# Nanobody mutations against glycine cleavage system H protein

A binder at this site on the glycine cleavage system H protein of Bordetella avium faces a mixed surface. Valines and glycines on strands and loops lie beside lysines and acidic residues, so it must cover nonpolar patches while accommodating charges of both signs.

Target sequence: MSLPTDRKYTTSHEWVKAEGDVFVVGITENAQDQLGDLVFVGDVSVGANLKAGETAGVVESVKAASDIYAPVDGVIVAFNDELEANPNLINESAFTAWIFKIKPLNAADADKLLDAAGYEAVANG

Starting nanobody (VHH): QVQLQESGGGLVQAGGSLRLSCAASGSITSKYVLGWYRQAPGKQRELVAVIFIGNSMYADSVKGRFTISRDNAKNTVYLQMDSLRPEDTAVYYCNALDVYGKLENYWGQGTQVTVSS

Backbone model:
Amino acid sequence: MSLPTDRKYTTSHEWVKAEGDVFVVGITENAQDQLGDLVFVGDVSVGANLKAGETAGVVESVKAASDIYAPVDGVIVAFNDELEANPNLINESAFTAWIFKIKPLNAADADKLLDAAGYEAVANG
Amino acid sequence: QVQLQESGGGLVQAGGSLRLSCAASGSITSKYVLGWYRQAPGKQRELVAVIFIGNSMYADSVKGRFTISRDNAKNTVYLQMDSLRPEDTAVYYCNALDVYGKLENYWGQGTQVTVSS
């Protein structure tokens, strides 16, 4: 199973999984593969109010830096502290190594996101 | 463990104002995401306003008319509702989410707001 079907996806390569009243967000296997070995994950401000598409944080590899975007309107409620010391956890298991949690303003906004099939089309395009 | 109780609901004419209060039985600290939700008959409960670490966010339908605030000394969360419309009619619920624990939610019992034309 290459793409989990228990979550939604963005065109900017985030995955989004519901956990109670919050959305757990990470980057896809495709995204971590394109970036290479990660050396920094951060700039996630717990308490920040974000609109969908605004920068929620940054991932950096030895060759590139990329923004991580808020998938929905909401407030950042958690950052995964393990990634400060061990950013490579994302390279090891991108679909387990979540980066931040966001409390959505409207939980139904997840319905606007891509399912696995829809994301696979974007990733291949 | 937080117990929440809403008050301040009632009947008001369109264009009027109400201020809802949510009293907490425990200490409200910066570790709680505090919010107001509403549920109209036959509709899903929706988030109206949220406040966390001094920052507030509002549903588009209430932006500019509603203001959420907190008073930690009084253990109280407020929702000031101005320029009320009939479509604001709903039961309003206070919510606290513990973001440093197991993401546990605490809910109040709700207070009815009815806006007549």

All structures and reported effects on binding come from computation rather than experiment. Numbering is sequential along each chain and follows no antibody scheme. Each design is compared with the baseline, the best design so far. Mutated residues belong to the binder, and the residues they contact belong to the target.

## CDR2 and neighboring side chains

The first design combines Ser56Phe and Leu97Met. Ser56 hydrogen-bonds through its backbone to Asn49, while Leu97 grazes Val22 and Lys103. With these mutations, the binder may well bind the target less avidly. No reliable pose emerges, and neither mutation can be singled out.

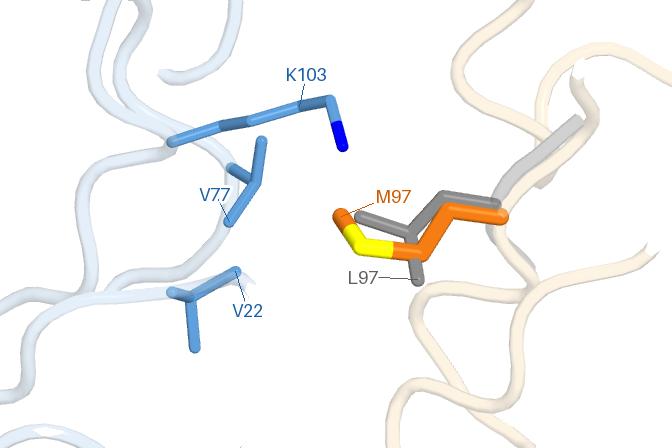
Leu97Met near Val22, Val77 and Lys103, with the old side chain gray, the new one orange and target residues blue. Only one of the repeated predictions is pictured each time, with dashes for its possible hydrogen bonds; a bond that most other predictions lack is treated as absent in the text.

Met57Tyr replaces a side chain lying against Asn49, Asp73, Gly74 and Leu105. The predicted takeaway is that binding deteriorates sharply. The model cannot place the binder with confidence, perhaps because a rigid ring cannot follow a surface that flexible methionine fits.

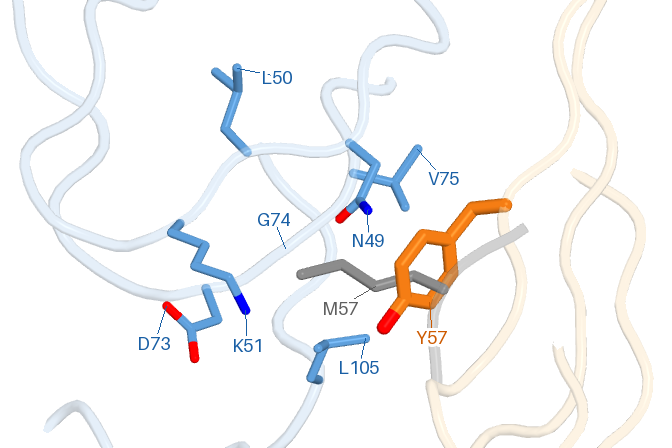
Met57Tyr near target Asn49, Asp73, Gly74 and Leu105.

Val33Tyr comes with Tyr58Val. Val33, in CDR1, rests on Val77 and Lys103, and Tyr58 only brushes Leu105. The computed call is far worse. The pose is uncertain; tyrosine may crowd the space that valine fills, though its effect is not isolated.

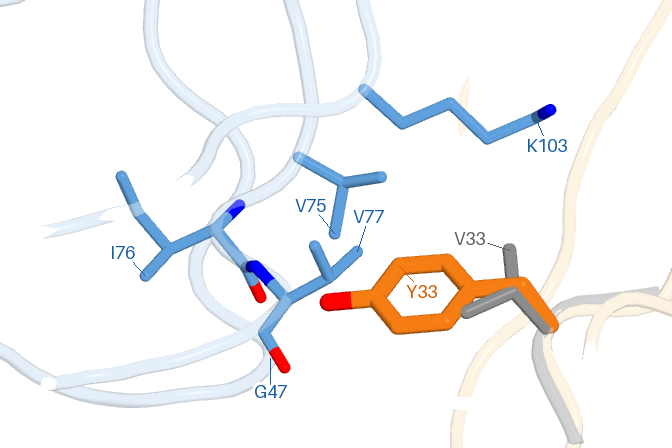
Val33Tyr laid onto the baseline pose, near target Val75, Val77 and Lys103.

Tyr58Trp and Asn95Glu alter the residue brushing Leu105 and a CDR3 residue with no stable contact. The pair has essentially no predicted effect, and the baseline stands. Trp58 remains marginal, while Glu95 forms a salt bridge with Lys103 but also approaches Asp21. Attraction and repulsion plausibly cancel.

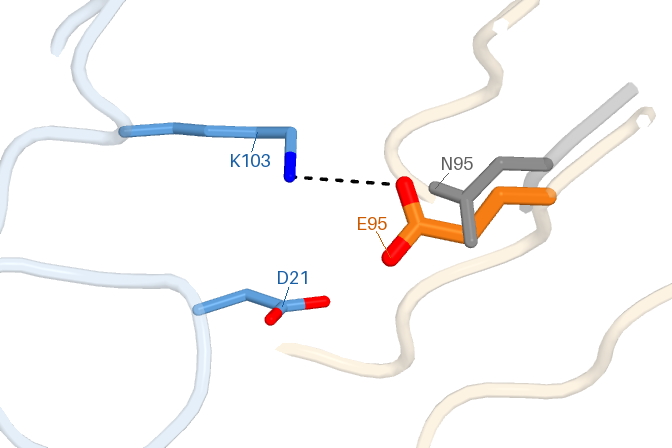
Asn95Glu near target Asp21 and Lys103.

## CDR3 and the valine patch

Tyr100Ser changes a CDR3 residue that makes no lasting contact. If this mutation is made, binding is likely to be better, and it enters the baseline. Ser100 also lacks a steady partner, so the contacts do not explain the gain.

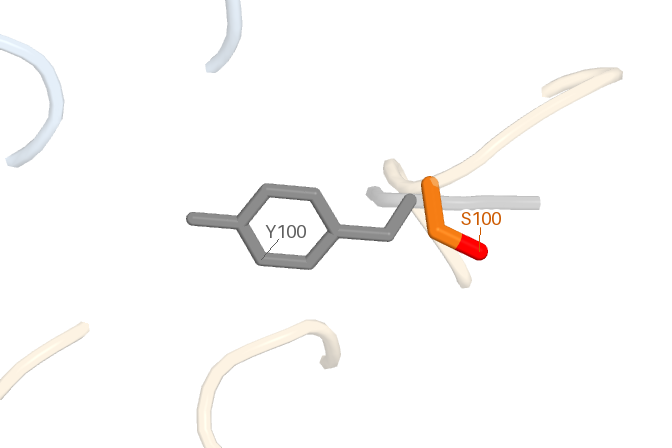
Tyr100Ser, with no target residue close enough to be drawn.

Phe52Leu alters the CDR2 ring covering Val46, Gly47, Val75 and Val77. With leucine here, the binder may well bind much less avidly. No dependable pose results. Leucine is still nonpolar, which suggests that the size and flat face of phenylalanine matter, particularly over a glycine, whose backbone is exposed.

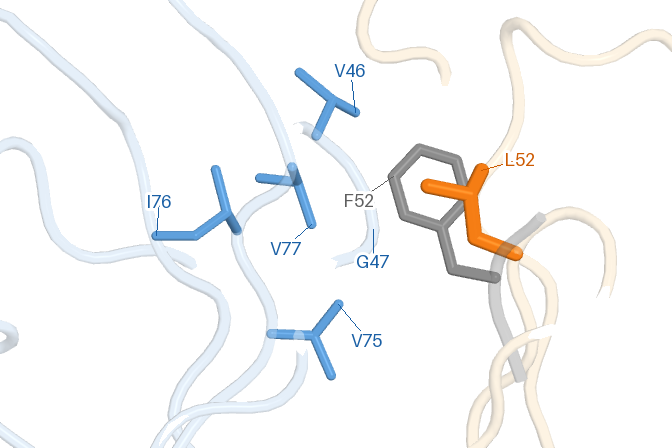
Phe52Leu near target Val46, Gly47, Val75 and Val77.

The next design carries Tyr58His and Asn95Lys. In the current baseline, Tyr58 lightly touches Leu105 and Asn95 lightly touches Lys103. The takeaway from the model is a steep decline in binding, with no credible pose. Lys95 could repel the target's Lys103, but His58 may also contribute.

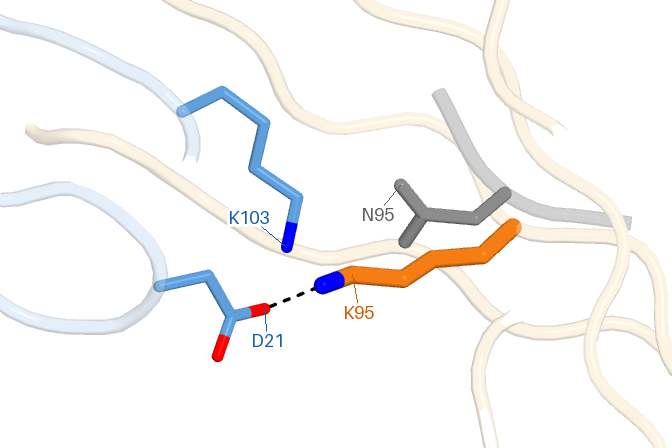
Asn95Lys near target Asp21 and Lys103.

Leu97Ile rearranges the side chain that grazes Val22 and Lys103. The predicted call is much worse. The binder has no well-defined placement, which such slight contacts do not explain. Branching nearer the backbone might disturb the shape of CDR3.

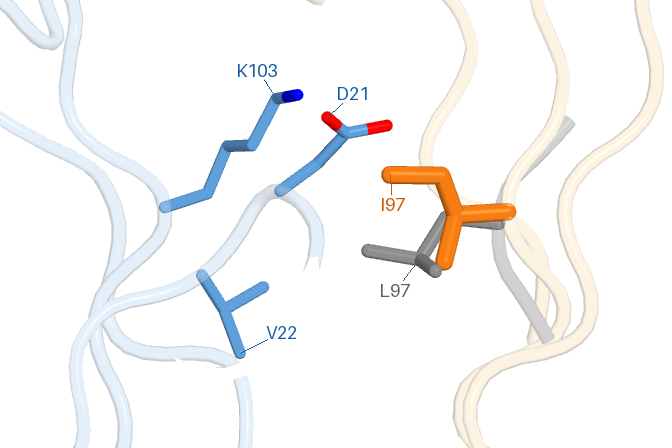
Leu97Ile near target Asp21, Val22 and Lys103.

## Contacts around the target's Val46 and Gly47

Val50Ala and Ile53Leu change CDR2 residues that sit against Lys103 and Val46, respectively. The pair is computed to be favorable, and both mutations join the baseline. Ala50 gives up its contact, while Leu53 reaches Gly47 as well as Val46. Elsewhere, the binder's Met57 gains Val75 and loses Asp73, and its Val33 leaves Val77. CDR2 may be settling into a better fit, although neither mutation can claim the credit alone.

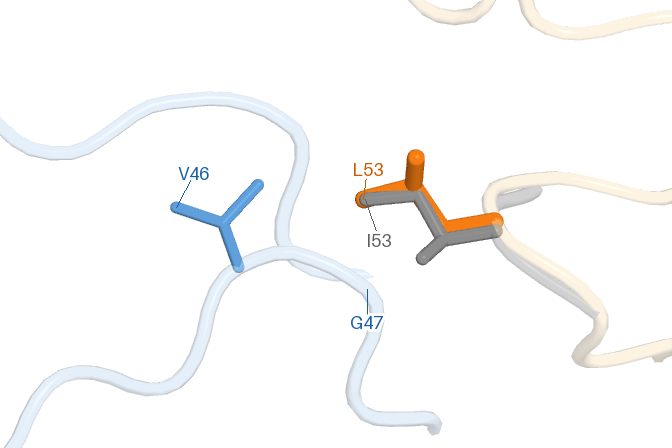
Ile53Leu near target Val46 and Gly47.

Phe52Asn and Leu53Gln put amides in place of the ring on Val46, Gly47 and Val77 and the leucine on Val46 and Gly47. If both are made, binding is likely to be far poorer. No trustworthy pose is found, consistent with polar groups being costly to bury against valines.

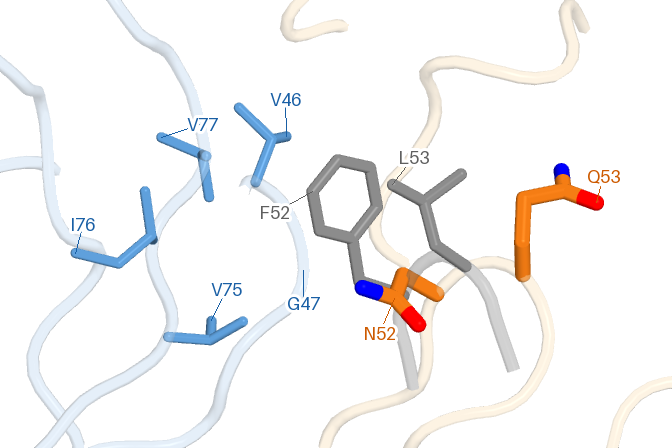
Phe52Asn and Leu53Gln laid onto the baseline pose, near target Val46, Gly47 and Val77.

Another design pairs Phe52Asn, at the same patch, with Asn105Phe, which replaces the CDR3 residue hydrogen-bonded to Asp21. With this pair, the binder may well bind far less avidly. Its position is unresolved. Losing either the nonpolar cover or the hydrogen bond could be responsible.

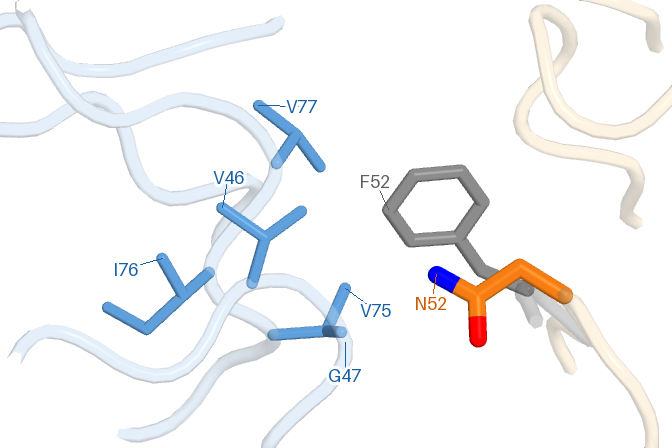
Phe52Asn laid onto the baseline pose, near target Val46, Gly47 and Val77.

## Contacts across the target's strands

Val33Glu and Met57Asn replace the valine against Lys103 and the methionine against Gly74, Val75 and Leu105. Here the predicted takeaway is a large loss of binding. Without a reliable pose, there is no evidence that Glu33 pairs with the lysine. Both mutations probably sacrifice nonpolar contact.

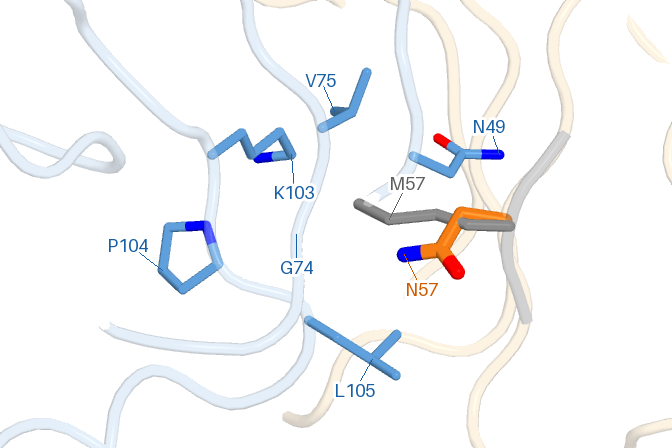
Met57Asn laid onto the baseline pose, near target Gly74, Val75 and Leu105.

Ser56Tyr accompanies Leu103Gln. Ser56 makes its backbone hydrogen bond to Asn49, and the binder's Leu103, in CDR3, leans on Glu19 and Val22. The modelled call is far worse. Tyr56 keeps the hydrogen bond, whereas Gln103 only skims Glu19, Val22 and Lys101. Looser packing is a likely cause, though a cost from Tyr56 cannot be excluded.

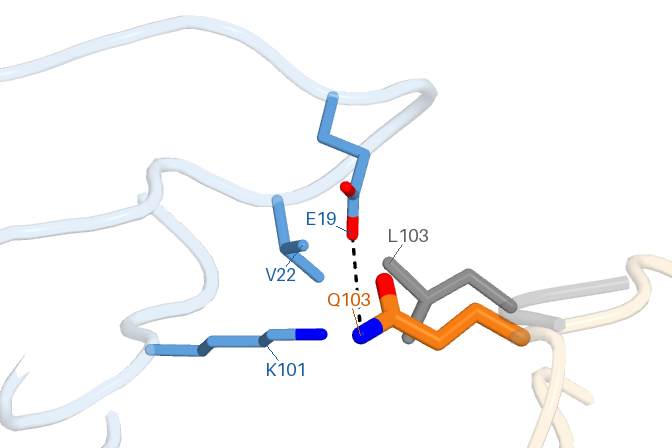
Leu103Gln near target Glu19, Val22 and Lys101.

Lys31Asn and Leu103Phe change a CDR1 residue without steady contacts and the same leucine on Glu19 and Val22. The prediction is favorable, and the baseline takes both. Asn31 still has no steady partner, while Phe103 trades Glu19 for Val77 and Lys101 and retains Val22. The ring plausibly suits the valines and the lysine's hydrocarbon stem, but removing the charge at binder position 31 may also help.

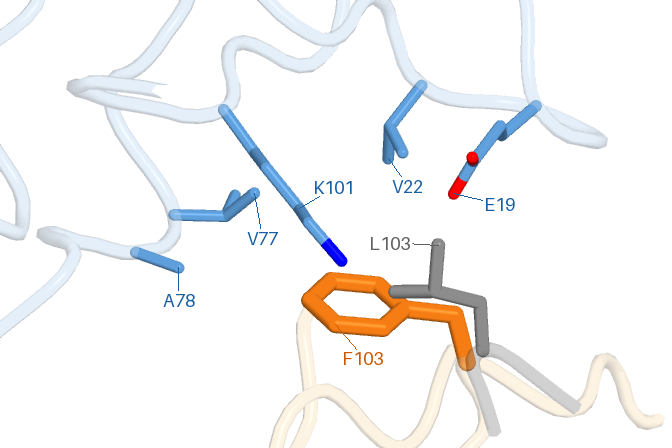
Leu103Phe near target Glu19, Val22, Val77 and Lys101.

Phe52Trp and Asn105Ser enlarge the ring on Val46, Gly47 and Val77 and shorten the hydrogen-bonding partner of Asp21. If these mutations are made, binding is expected to be much poorer. No convincing pose remains. Tryptophan may be too bulky, serine too short, or both.

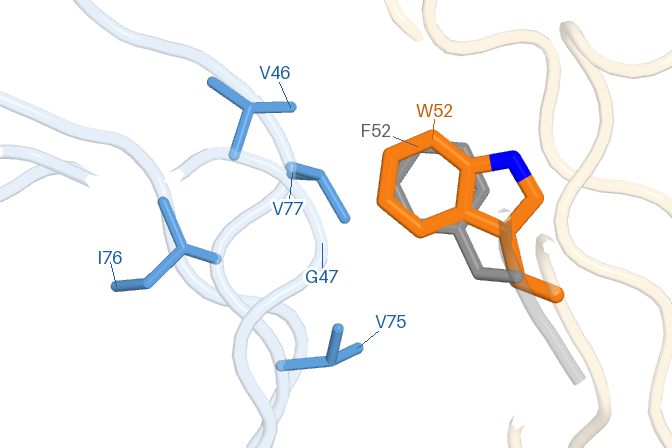
Phe52Trp near target Val46, Gly47 and Val77.

Phe52Asn is also combined with Phe103Leu, removing the ring on Val46, Gly47 and Val77 and the ring on Val22, Val77 and Lys101. The binder may well bind much less avidly, and its placement is again uncertain. Earlier baselines tolerate Leu103, whereas every design with Asn52 lacks a reliable pose, so suspicion falls mainly on Asn52.

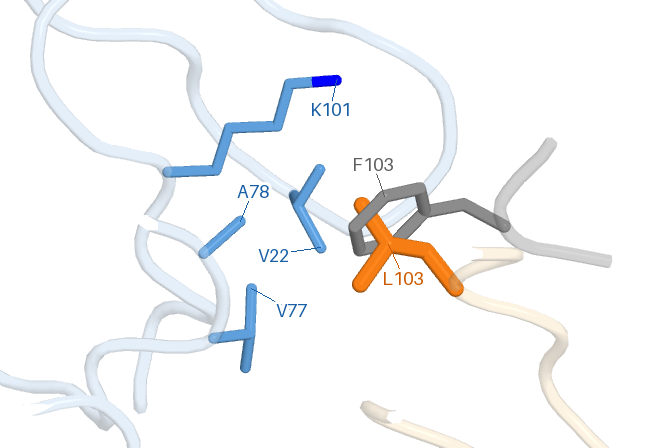
Phe103Leu near target Val22, Val77 and Lys101.

## The interface as a whole

The best design carries Lys31Asn, Val50Ala, Ile53Leu, Tyr100Ser and Leu103Phe. It is predicted to bind far better than the starting nanobody, with moderate confidence in the modelled interface.

Final sequence: QVQLQESGGGLVQAGGSLRLSCAASGSITSNYVLGWYRQAPGKQRELVAAIFLGNSMYADSVKGRFTISRDNAKNTVYLQMDSLRPEDTAVYYCNALDVSGKFENYWGQGTQVTVSS

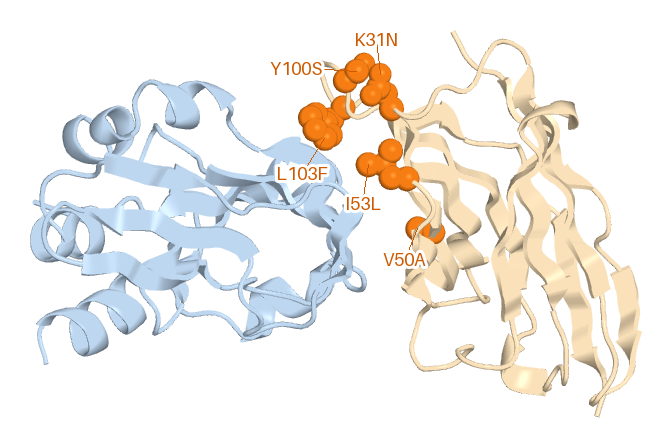
The final complex, with the target pale blue, the binder pale orange and side chains that differ from the start as orange spheres.

The predictions favor well-fitted nonpolar side chains over the target's valines. The binder's Phe52 covers Val46, Gly47 and Val77, with Leu53 beside it on Val46. Flexible Met57 lies along Gly74, Val75 and Leu105. From CDR3, Val99 meets Val77, and Phe103 spans Val22, Val77 and Lys101. Compact Val33 rests on Lys103, and framework Leu47 on Leu105.

Hydrogen bonds complete the modelled interface: binder Tyr37 to Lys103, Asn55 to the Gly47 backbone, the Ser56 backbone to Asn49, and Asn105 to Asp21. A small serine is favored over tyrosine at binder position 100, despite making no steady contact.

Single mutations argue against leucine at binder position 52, tyrosine at 57 and isoleucine at 97. Paired mutations, less conclusively, argue against polar replacements for the nonpolar contacts, aromatic residues at binder positions 33 and 56, lysine at 95 and replacement of Asn105. A salt bridge to the target's Lys103 offers no evident predicted gain when the added acid also lies near Asp21.